# Reshaping a nanobody against a putative pre-16S rRNA nuclease

A histidine, the only one in the target, sat where a helix gave way to a loop. Nearby, a second helix offered leucine, methionine and charged side chains, and together these stretches formed the binding site on a putative pre-16S rRNA nuclease from the Microgenomates group.

Target sequence: MKYLGIDFGLRRVGLATSDGELASPLKIIEGKNLKELIKKVLEESMGFDRIVVGMPEGKTGKMVNGFINNLKKHGLEVVEADETLSSREAQSIAVISGVSRKKRKFNDDKAAAIILQNYLDTL

Starting nanobody (VHH): EVQLVESGGGLVQAGESLRLSCAASGSISSASRVGWYRQPPGKQREGVAAIFGDDIIVYAESVKGRFAISKANAKNTVYLQMNSLRPEDTAVYYCKVHIDSESYWGQGTQVTVSS

The two are predicted to dock like this:
Amino acid sequence: MKYLGIDFGLRRVGLATSDGELASPLKIIEGKNLKELIKKVLEESMGFDRIVVGMPEGKTGKMVNGFINNLKKHGLEVVEADETLSSREAQSIAVISGVSRKKRKFNDDKAAAIILQNYLDTL
Amino acid sequence: EVQLVESGGGLVQAGESLRLSCAASGSISSASRVGWYRQPPGKQREGVAAIFGDDIIVYAESVKGRFAISKANAKNTVYLQMNSLRPEDTAVYYCKVHIDSESYWGQGTQVTVSS
């Protein structure tokens, strides 16, 4: 089973790949608008069986839900990465997620790999 | 259950064209995705082209500008027009349709491009 990990952003999307054991960064895609980003994600998704999308909290989470629903509408098997964890784990993930989403310009694909690896470790 | 039958493969020379057809045993008008995939000799199956819903068409980078996917809902058929064929396009080509949360595959048709 091949997995595509996604760290969604409004202008940039980080992608990661795995065959089920180790997640690795794949690429960062950019788009002028959401429609262009979704088309590029659909292009990259053709070779994958399951799409794993990181679900952040709050206002950003609502935008990610819209993205996920669009992918599901197009027949993709999408799973949300669960970010509900113990207080120590939640604190560690919140720091990584906050850095990944708030300030990253060059590491979106590495963030996607972390998201995907965390999901795979729960299987 | 939907059955898919590919046709139109064969042996051609580089630079020539082929048109693949994929006939479905049932309606494809409600398909959320139709697509073409290929498996080159000794390699894993890879995506070639897809139509998502009725309006979003995507291509693998290696075939952009040379290949064109289309569907005819009235004929329950998916097509792949392949122009300017290259030896690296040699593969078994598969049709895939996604309907009602199920994926259906054809048996494949061989395309061989000689130099």

Every structure and binding effect described here was computed, not measured. Residues are numbered sequentially along each chain, not by an antibody scheme.

At the start, the binder's CDR2 loop rested Phe52 and Ile56 against target Leu42 and His74, and Val58 against target Glu43 and Met46. Target Gly75 made a backbone hydrogen bond with Arg33 of CDR1 and touched His98 of CDR3, while framework Lys64 formed a salt bridge with target Glu43. Each swap was made in the best binder so far, called the working design.

## Trial 1: Positions 56 and 58

The variant with asparagine in place of Ile56 and lysine in place of Val58 was predicted to be a severely compromised binder. The original side chains had covered target Leu42, Glu43, Met46 and His74, and the variant could not be placed reliably. Making this greasy CDR2 surface polar probably hurt, though neither swap could be blamed alone.

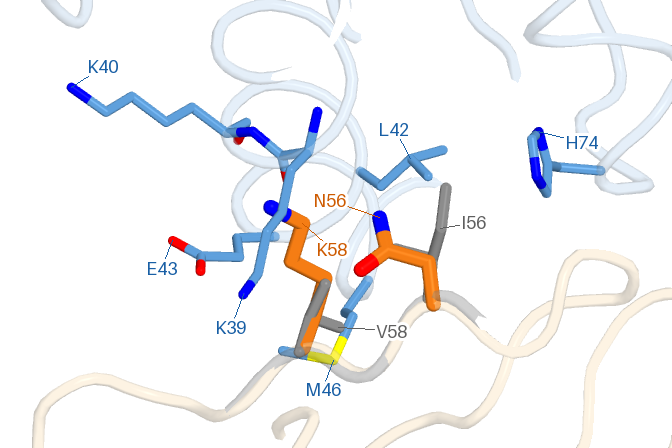
Asn56 and Lys58 laid onto the earlier pose near target Leu42, Glu43, Met46 and His74, with old side chains gray, new ones orange and target residues blue. Each close-up shows one of several predicted models, with close polar atoms joined by dashes; the description keeps to bonds found in a majority of the models.

## Trial 2: Position 52

With tyrosine in place of Phe52, predicted binding stayed put. The ring still lay against target Leu42 and His74, and the new hydroxyl allowed a hydrogen bond to the Leu42 backbone. That bond may only have repaid the cost of taking the hydroxyl out of water. The swap was not kept.

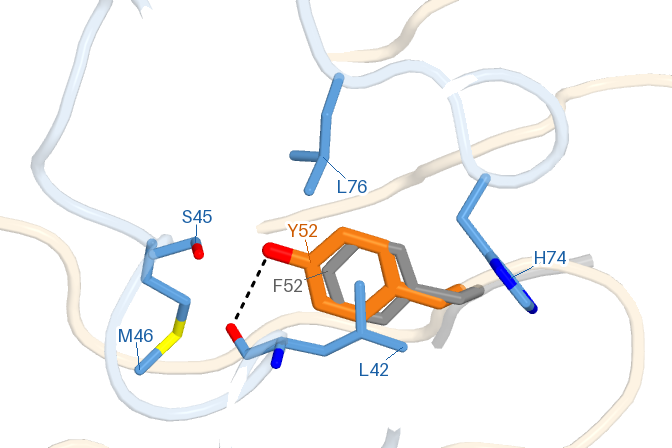
Tyrosine in place of Phe52, near target Leu42, Met46 and His74.

## Trial 3: Positions 52 and 53

Relative to the working design, tryptophan in place of Phe52 and serine in place of Gly53 made a far poorer predicted binder. Phe52 had fitted against target Leu42 and His74, with Gly53 grazing the histidine. No dependable complex emerged. The larger indole may have crowded the site, but losing glycine's flexibility could also have mattered.

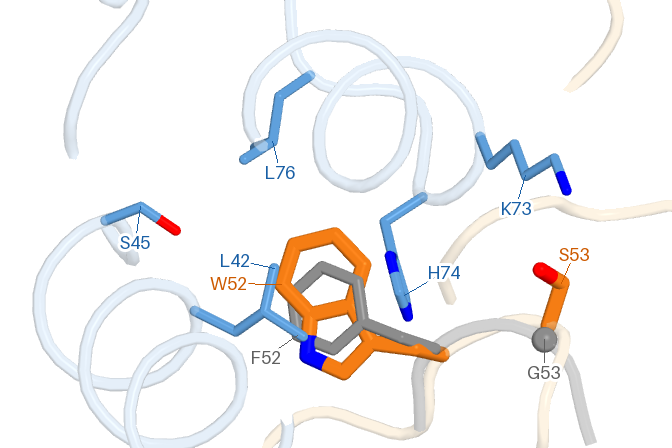
Trp52 and Ser53 in the binder, near target Leu42, Lys73 and His74.

## Trial 4: Positions 52 and 58

Next came tyrosine in place of Phe52 with threonine in place of Val58, and predicted binding worsened. The variant's position on the target was uncertain. Because the tyrosine alone had been neutral, suspicion fell on threonine, which resembles valine in shape but would bring a hydroxyl to the surface that had met target Glu43 and Met46.

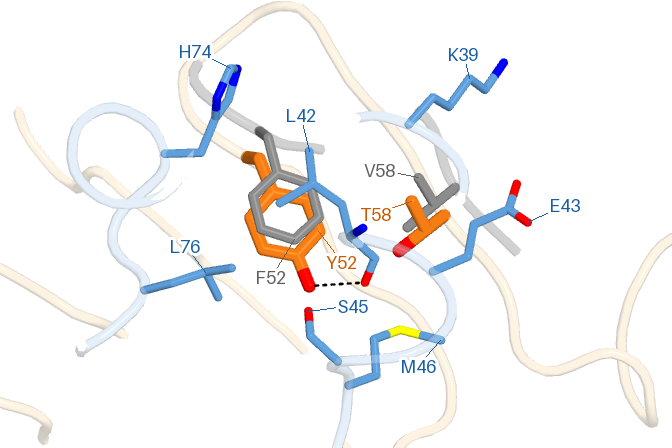
Tyr52 and Thr58 in the binder, near target Leu42, Glu43, Met46 and His74.

## Trial 5: Position 32

Computed binding with asparagine in place of Ser32 was essentially unchanged. This CDR1 serine had only skimmed target Lys73, His74 and Gly75, whereas asparagine settled against Gly75. Hydrogen bonds also appeared between binder Tyr37 and the target Met46 backbone, and between the binder Ile57 backbone and target Lys39. The added contacts brought no clear benefit, and serine stayed.

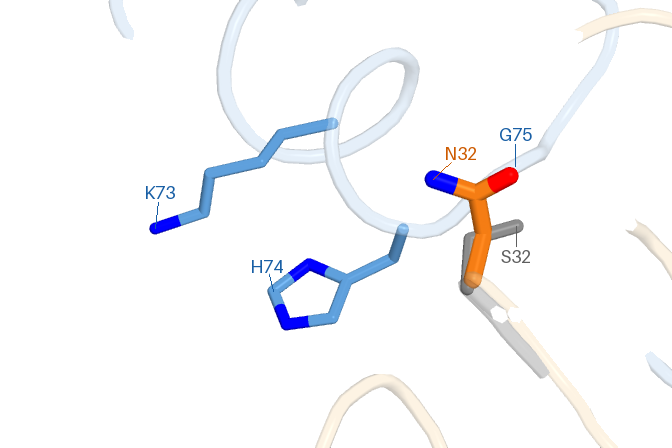
Asparagine in place of Ser32, near target Lys73, His74 and Gly75.

## Trial 6: Position 54

The variant with leucine in place of Asp54 behaved as a weaker binder in the prediction. This CDR2 aspartate had made no lasting contact with the target, and the variant gave no trustworthy complex, so the contacts did not explain the loss.

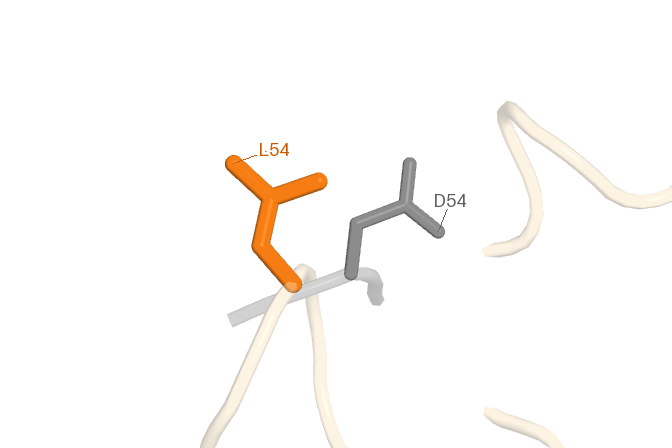
Leucine in place of Asp54, with no target residue close enough to draw.

## Trial 7: Positions 32 and 59

With arginine in place of Ser32 and serine in place of Tyr59, modelled binding stayed about level. The long arginine reached the backbone of target Lys72 with a hydrogen bond and leaned on Gly75. Binder position 59 merely brushed target Glu43 and Met46, before and after. Both positions seemed peripheral, and neither swap was retained.

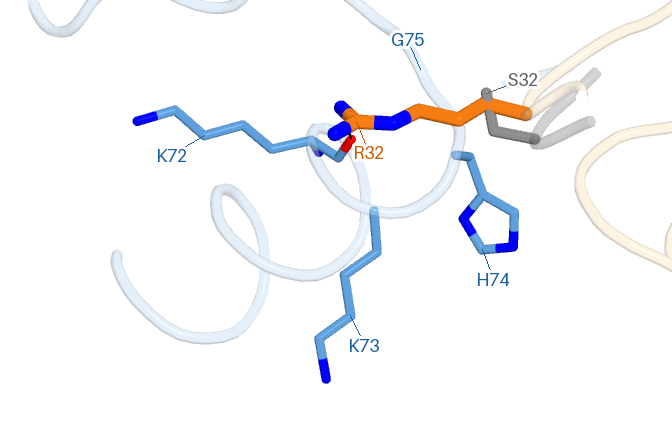
Arginine in place of Ser32, near target Lys72, Lys73, His74 and Gly75.

## Trial 8: Positions 32 and 98

Compared with the working design, histidine in place of Ser32 and serine in place of His98 gave a roughly equivalent predicted binder. His32 lay against target Gly75, while the short Ser98 lost touch with it. Binder Arg33 gave up its bond to the Gly75 backbone, and binder Tyr37 gained one to the backbone of target Met46. Gains and losses may have cancelled, and the starting sequence remained the working design.

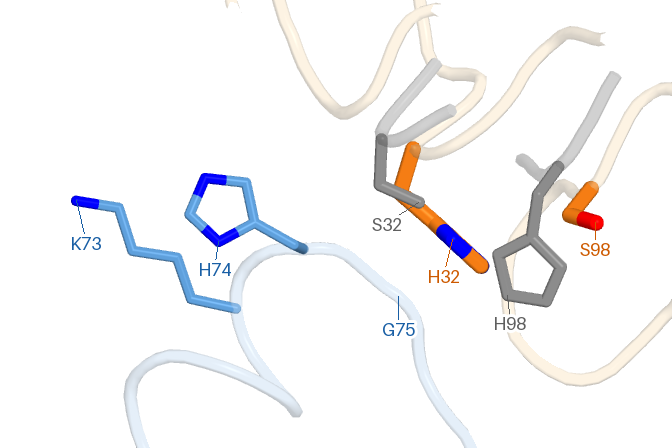
His32 and Ser98 in the binder, near target Lys73, His74 and Gly75.

## Trial 9: Positions 52 and 53

This trial paired tyrosine in place of Phe52 with lysine in place of Gly53, and predicted binding improved. Tyr52 kept the ring contacts with target Leu42 and His74 and again bonded to the Leu42 backbone. Lys53 found no stable partner, but binder Asp54 now touched and hydrogen-bonded to target His74, and binder His98 bonded to the backbone of target Gly75.

Since tyrosine alone had made little difference, the lysine seemed to matter, perhaps by changing how the loop sat. Both swaps entered the working design.

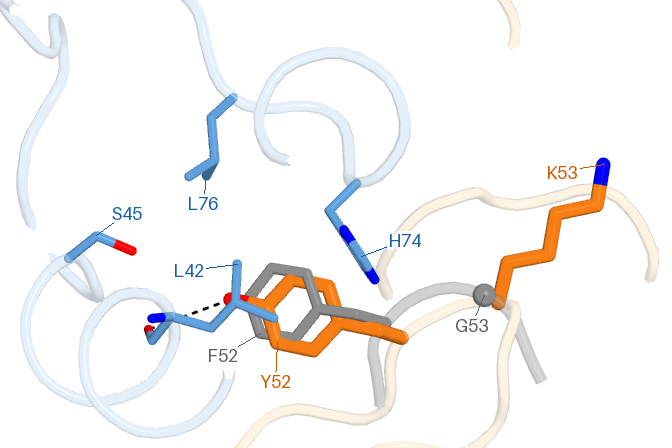
Tyr52 and Lys53 in the binder, near target Leu42, Ser45, His74 and Leu76.

## Trial 10: Position 33

Predicted binding with leucine in place of Arg33 was reduced. Arginine had donated a hydrogen bond to the backbone of target Gly75, whereas leucine only grazed His74. A shorter side chain with no donor cannot satisfy a backbone carbonyl, which probably accounted for the decline.

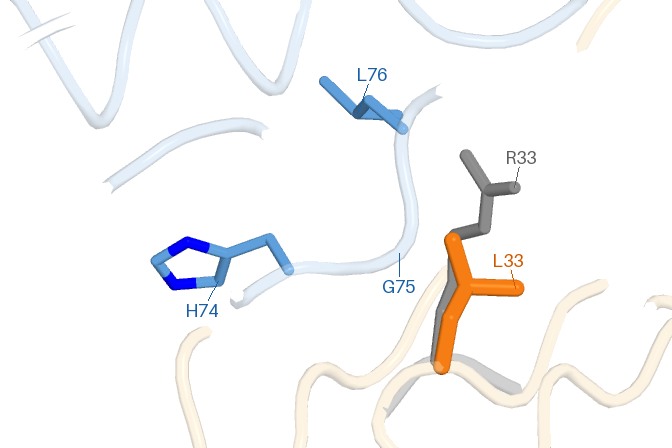
Leucine in place of Arg33, near target His74, Gly75 and Leu76.

## Trial 11: Position 56

The variant with arginine in place of Ile56 was modelled as a badly compromised binder. In the working design, isoleucine rested on target Lys39 and Leu42, and with arginine no convincing arrangement was found. The swap plausibly spoiled a compact hydrophobic contact while bringing positive charge close to that lysine.

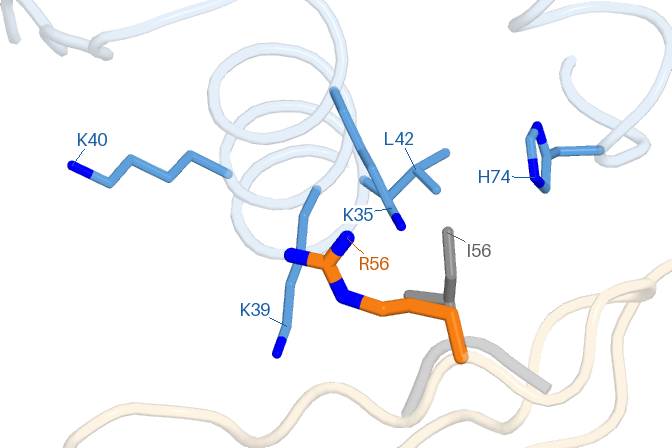
Arginine in place of Ile56, laid onto the earlier pose near target Lys39, Leu42 and His74.

## Trial 12: Position 54

With leucine in place of Asp54, predicted binding went up sharply. Aspartate's hydrogen bond to target His74 disappeared, and leucine lay against target Lys73, whose long hydrocarbon stem can suit a nonpolar neighbor. Binder Arg33 moved its hydrogen bonding from the backbone of target Gly75 to that of Ser45 and Met46. Binder Ser32 settled onto Gly75 as binder His98 let go of it.

The same swap had hurt in trial 6, before Tyr52 and Lys53 were present. Those neighbors apparently let the interface rearrange around leucine, so a rejected swap can deserve another look once its surroundings change. Leu54 was carried forward.

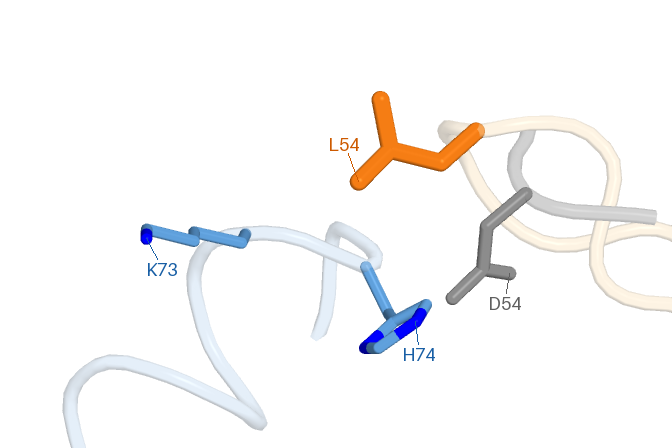
Leucine in place of Asp54, near target Lys73 and His74.

## Trial 13: Positions 33 and 56

Relative to the working design, leucine in place of Arg33 and lysine in place of Ile56 made a much poorer predicted binder. Arg33 had bonded to the backbone of target Ser45, Met46 and Phe48, and Ile56 had touched target Lys39, Leu42 and His74. The variant had no reliable placement. Trials 10 and 11 suggested that both swaps could have contributed.

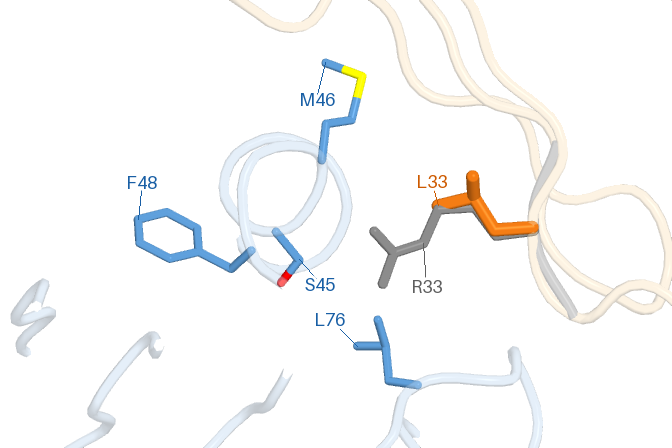
Leucine in place of Arg33, laid onto the earlier pose near target Ser45, Met46 and Phe48.

## Trial 14: Position 98

Here the swap was tyrosine in place of His98, and computed binding improved. The histidine had been left without a steady partner. Tyrosine lay against target Asp49 and hydrogen-bonded both to that residue and to the backbone of target Phe48. Its longer reach and terminal hydroxyl probably let CDR3 engage this loop, and it joined the working design.

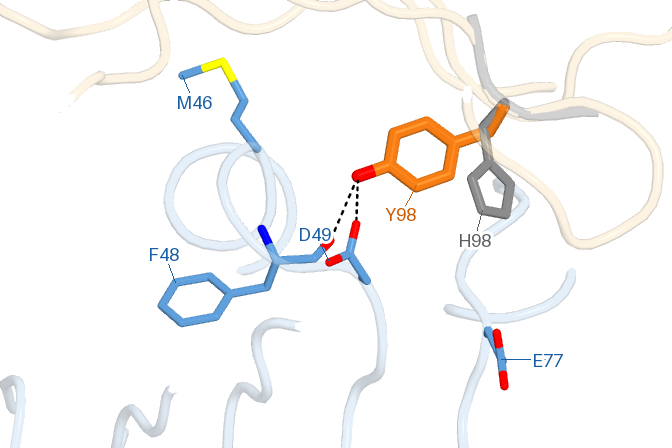
Tyrosine in place of His98, near target Met46, Phe48 and Asp49.

## Trial 15: Position 59

Expected binding with aspartate in place of Tyr59 was about the same. Either side chain made only glancing contact with target Glu43 and Met46, which may be why so large a chemical change mattered so little. The working design kept its tyrosine.

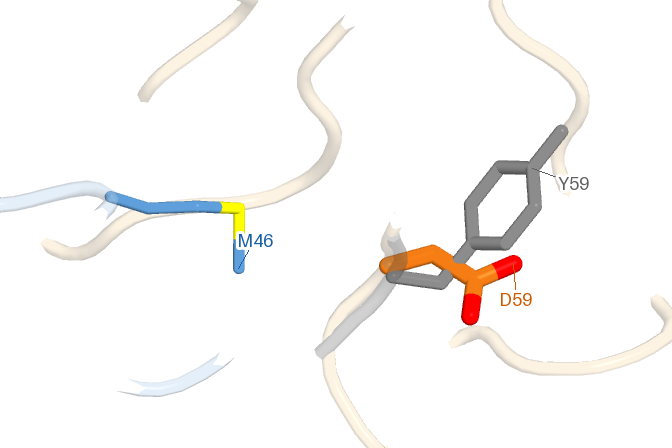
Aspartate in place of Tyr59, near target Met46.

## Trial 16: Positions 52 and 53

The variant with histidine in place of Tyr52 and glutamine in place of Lys53 was predicted to bind far more weakly. By now Tyr52 bonded to the backbone of target Leu42 and Met46 and nestled among Leu42, His74 and Leu76. Lys53 lay along target His74 and Gly75, sharing a backbone-to-backbone hydrogen bond with the histidine.

No credible complex was obtained for the variant. A smaller, more polar ring probably could not span tyrosine's contacts, although the swaps were not tested separately.

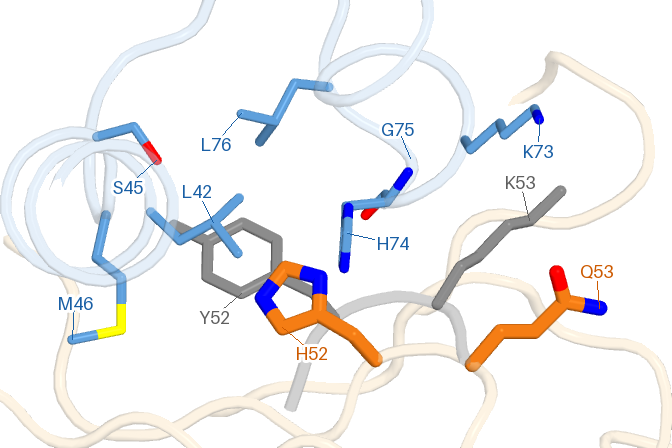
His52 and Gln53 in the binder, near target Leu42, Met46, His74, Gly75 and Leu76.

## Trial 17: Position 33

With lysine in place of Arg33, predicted binding went down. Lysine kept the charge and still bonded to the backbone of target Ser45, Met46 and Phe48, so the contacts alone did not explain the drop. Arginine's broad, flat guanidinium group may meet several carbonyls with better geometry than a single ammonium group can.

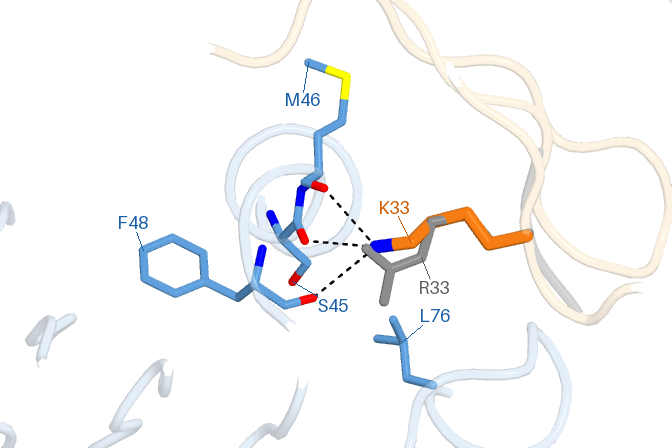
Lysine in place of Arg33, near target Ser45, Met46 and Phe48.

## Trial 18: Positions 33 and 59

Against the working design, tyrosine in place of Arg33 and glutamate in place of Tyr59 gave a far poorer modelled binder. The variant could not be positioned with confidence. Position 59 had tolerated an acidic residue in trial 15, so the likelier cause was trading arginine's bonds to the target backbone for a bulky ring.

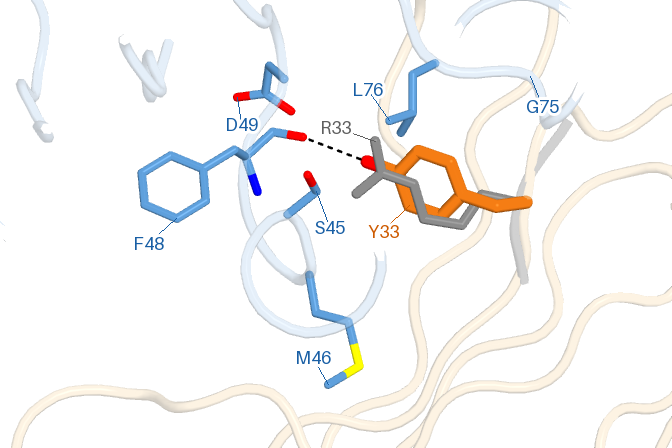
Tyrosine in place of Arg33, near target Ser45, Met46, Phe48 and Asp49.

## Trial 19: Position 58

This trial put serine in place of Val58, and predicted binding worsened greatly. Valine had touched target Lys39, Leu42, Glu43 and Met46, but serine reached only Glu43 and Met46. Binder Glu61 also came close to the like-charged target Glu43. Thinner hydrophobic cover on the helix, perhaps compounded by repulsion, was the likely cause, and valine stayed.

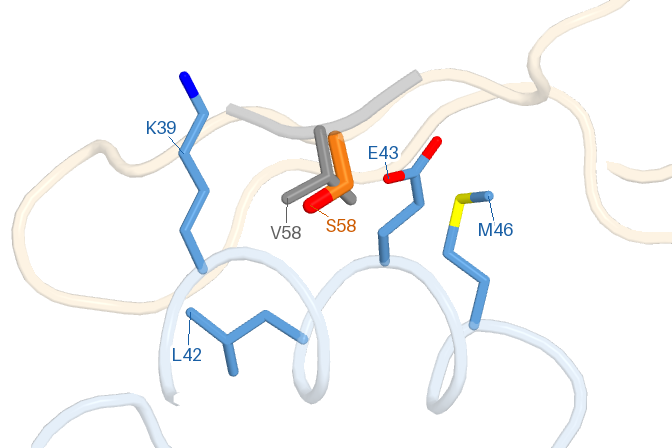
Serine in place of Val58, near target Lys39, Leu42, Glu43 and Met46.

## The final design

The best design came from trial 14 and was predicted to bind far better than the start. It carried tyrosine in place of Phe52, lysine in place of Gly53, leucine in place of Asp54 and tyrosine in place of His98.

Final sequence: EVQLVESGGGLVQAGESLRLSCAASGSISSASRVGWYRQPPGKQREGVAAIYKLDIIVYAESVKGRFAISKANAKNTVYLQMNSLRPEDTAVYYCKVYIDSESYWGQGTQVTVSS

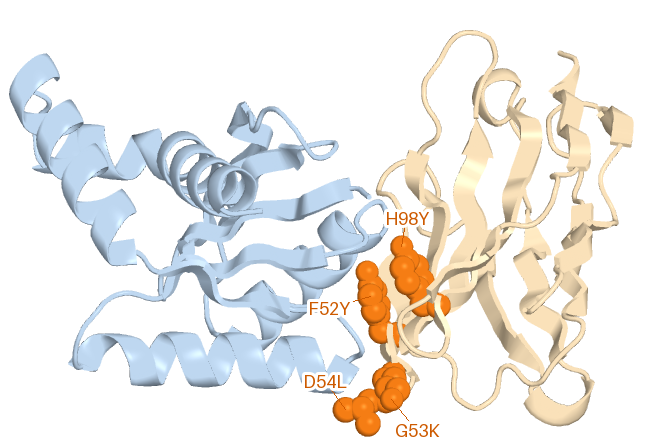
The whole final complex, with the target pale blue, the binder pale orange and the side chains that differ from the start shown as orange spheres.

## What this target wants from a binder

The predictions favored a hydrophobic CDR2 face over the target's helices, with binder Val58 against target Leu42 and Met46, and binder Ile56 against target His74. Tyrosine suited binder position 52, combining ring contacts with backbone hydrogen bonds, though its gain appeared only together with Lys53. With that pair present, binder Leu54 against target Lys73 was strongly favored.

Around this face, the predictions favored hydrogen-bond donors directed at the target backbone from Ser45 to Phe48. Arginine was the best residue tried at binder position 33, and tyrosine at position 98 extended the interface to target Phe48 and Asp49. Binder Tyr37 and Ala50 also met target Met46, and binder Lys64 and Lys96 formed salt bridges with target Glu43 and Asp49, respectively, though these binder positions were never varied.

The changes to avoid, by these predictions, were polar or positively charged side chains at binder positions 56 and 58, and replacement of Arg33, even by lysine. Tryptophan and histidine at position 52 also fared badly, though each came with a second swap. Positions 32 and 59 tolerated several substitutions but offered no clear predicted gain.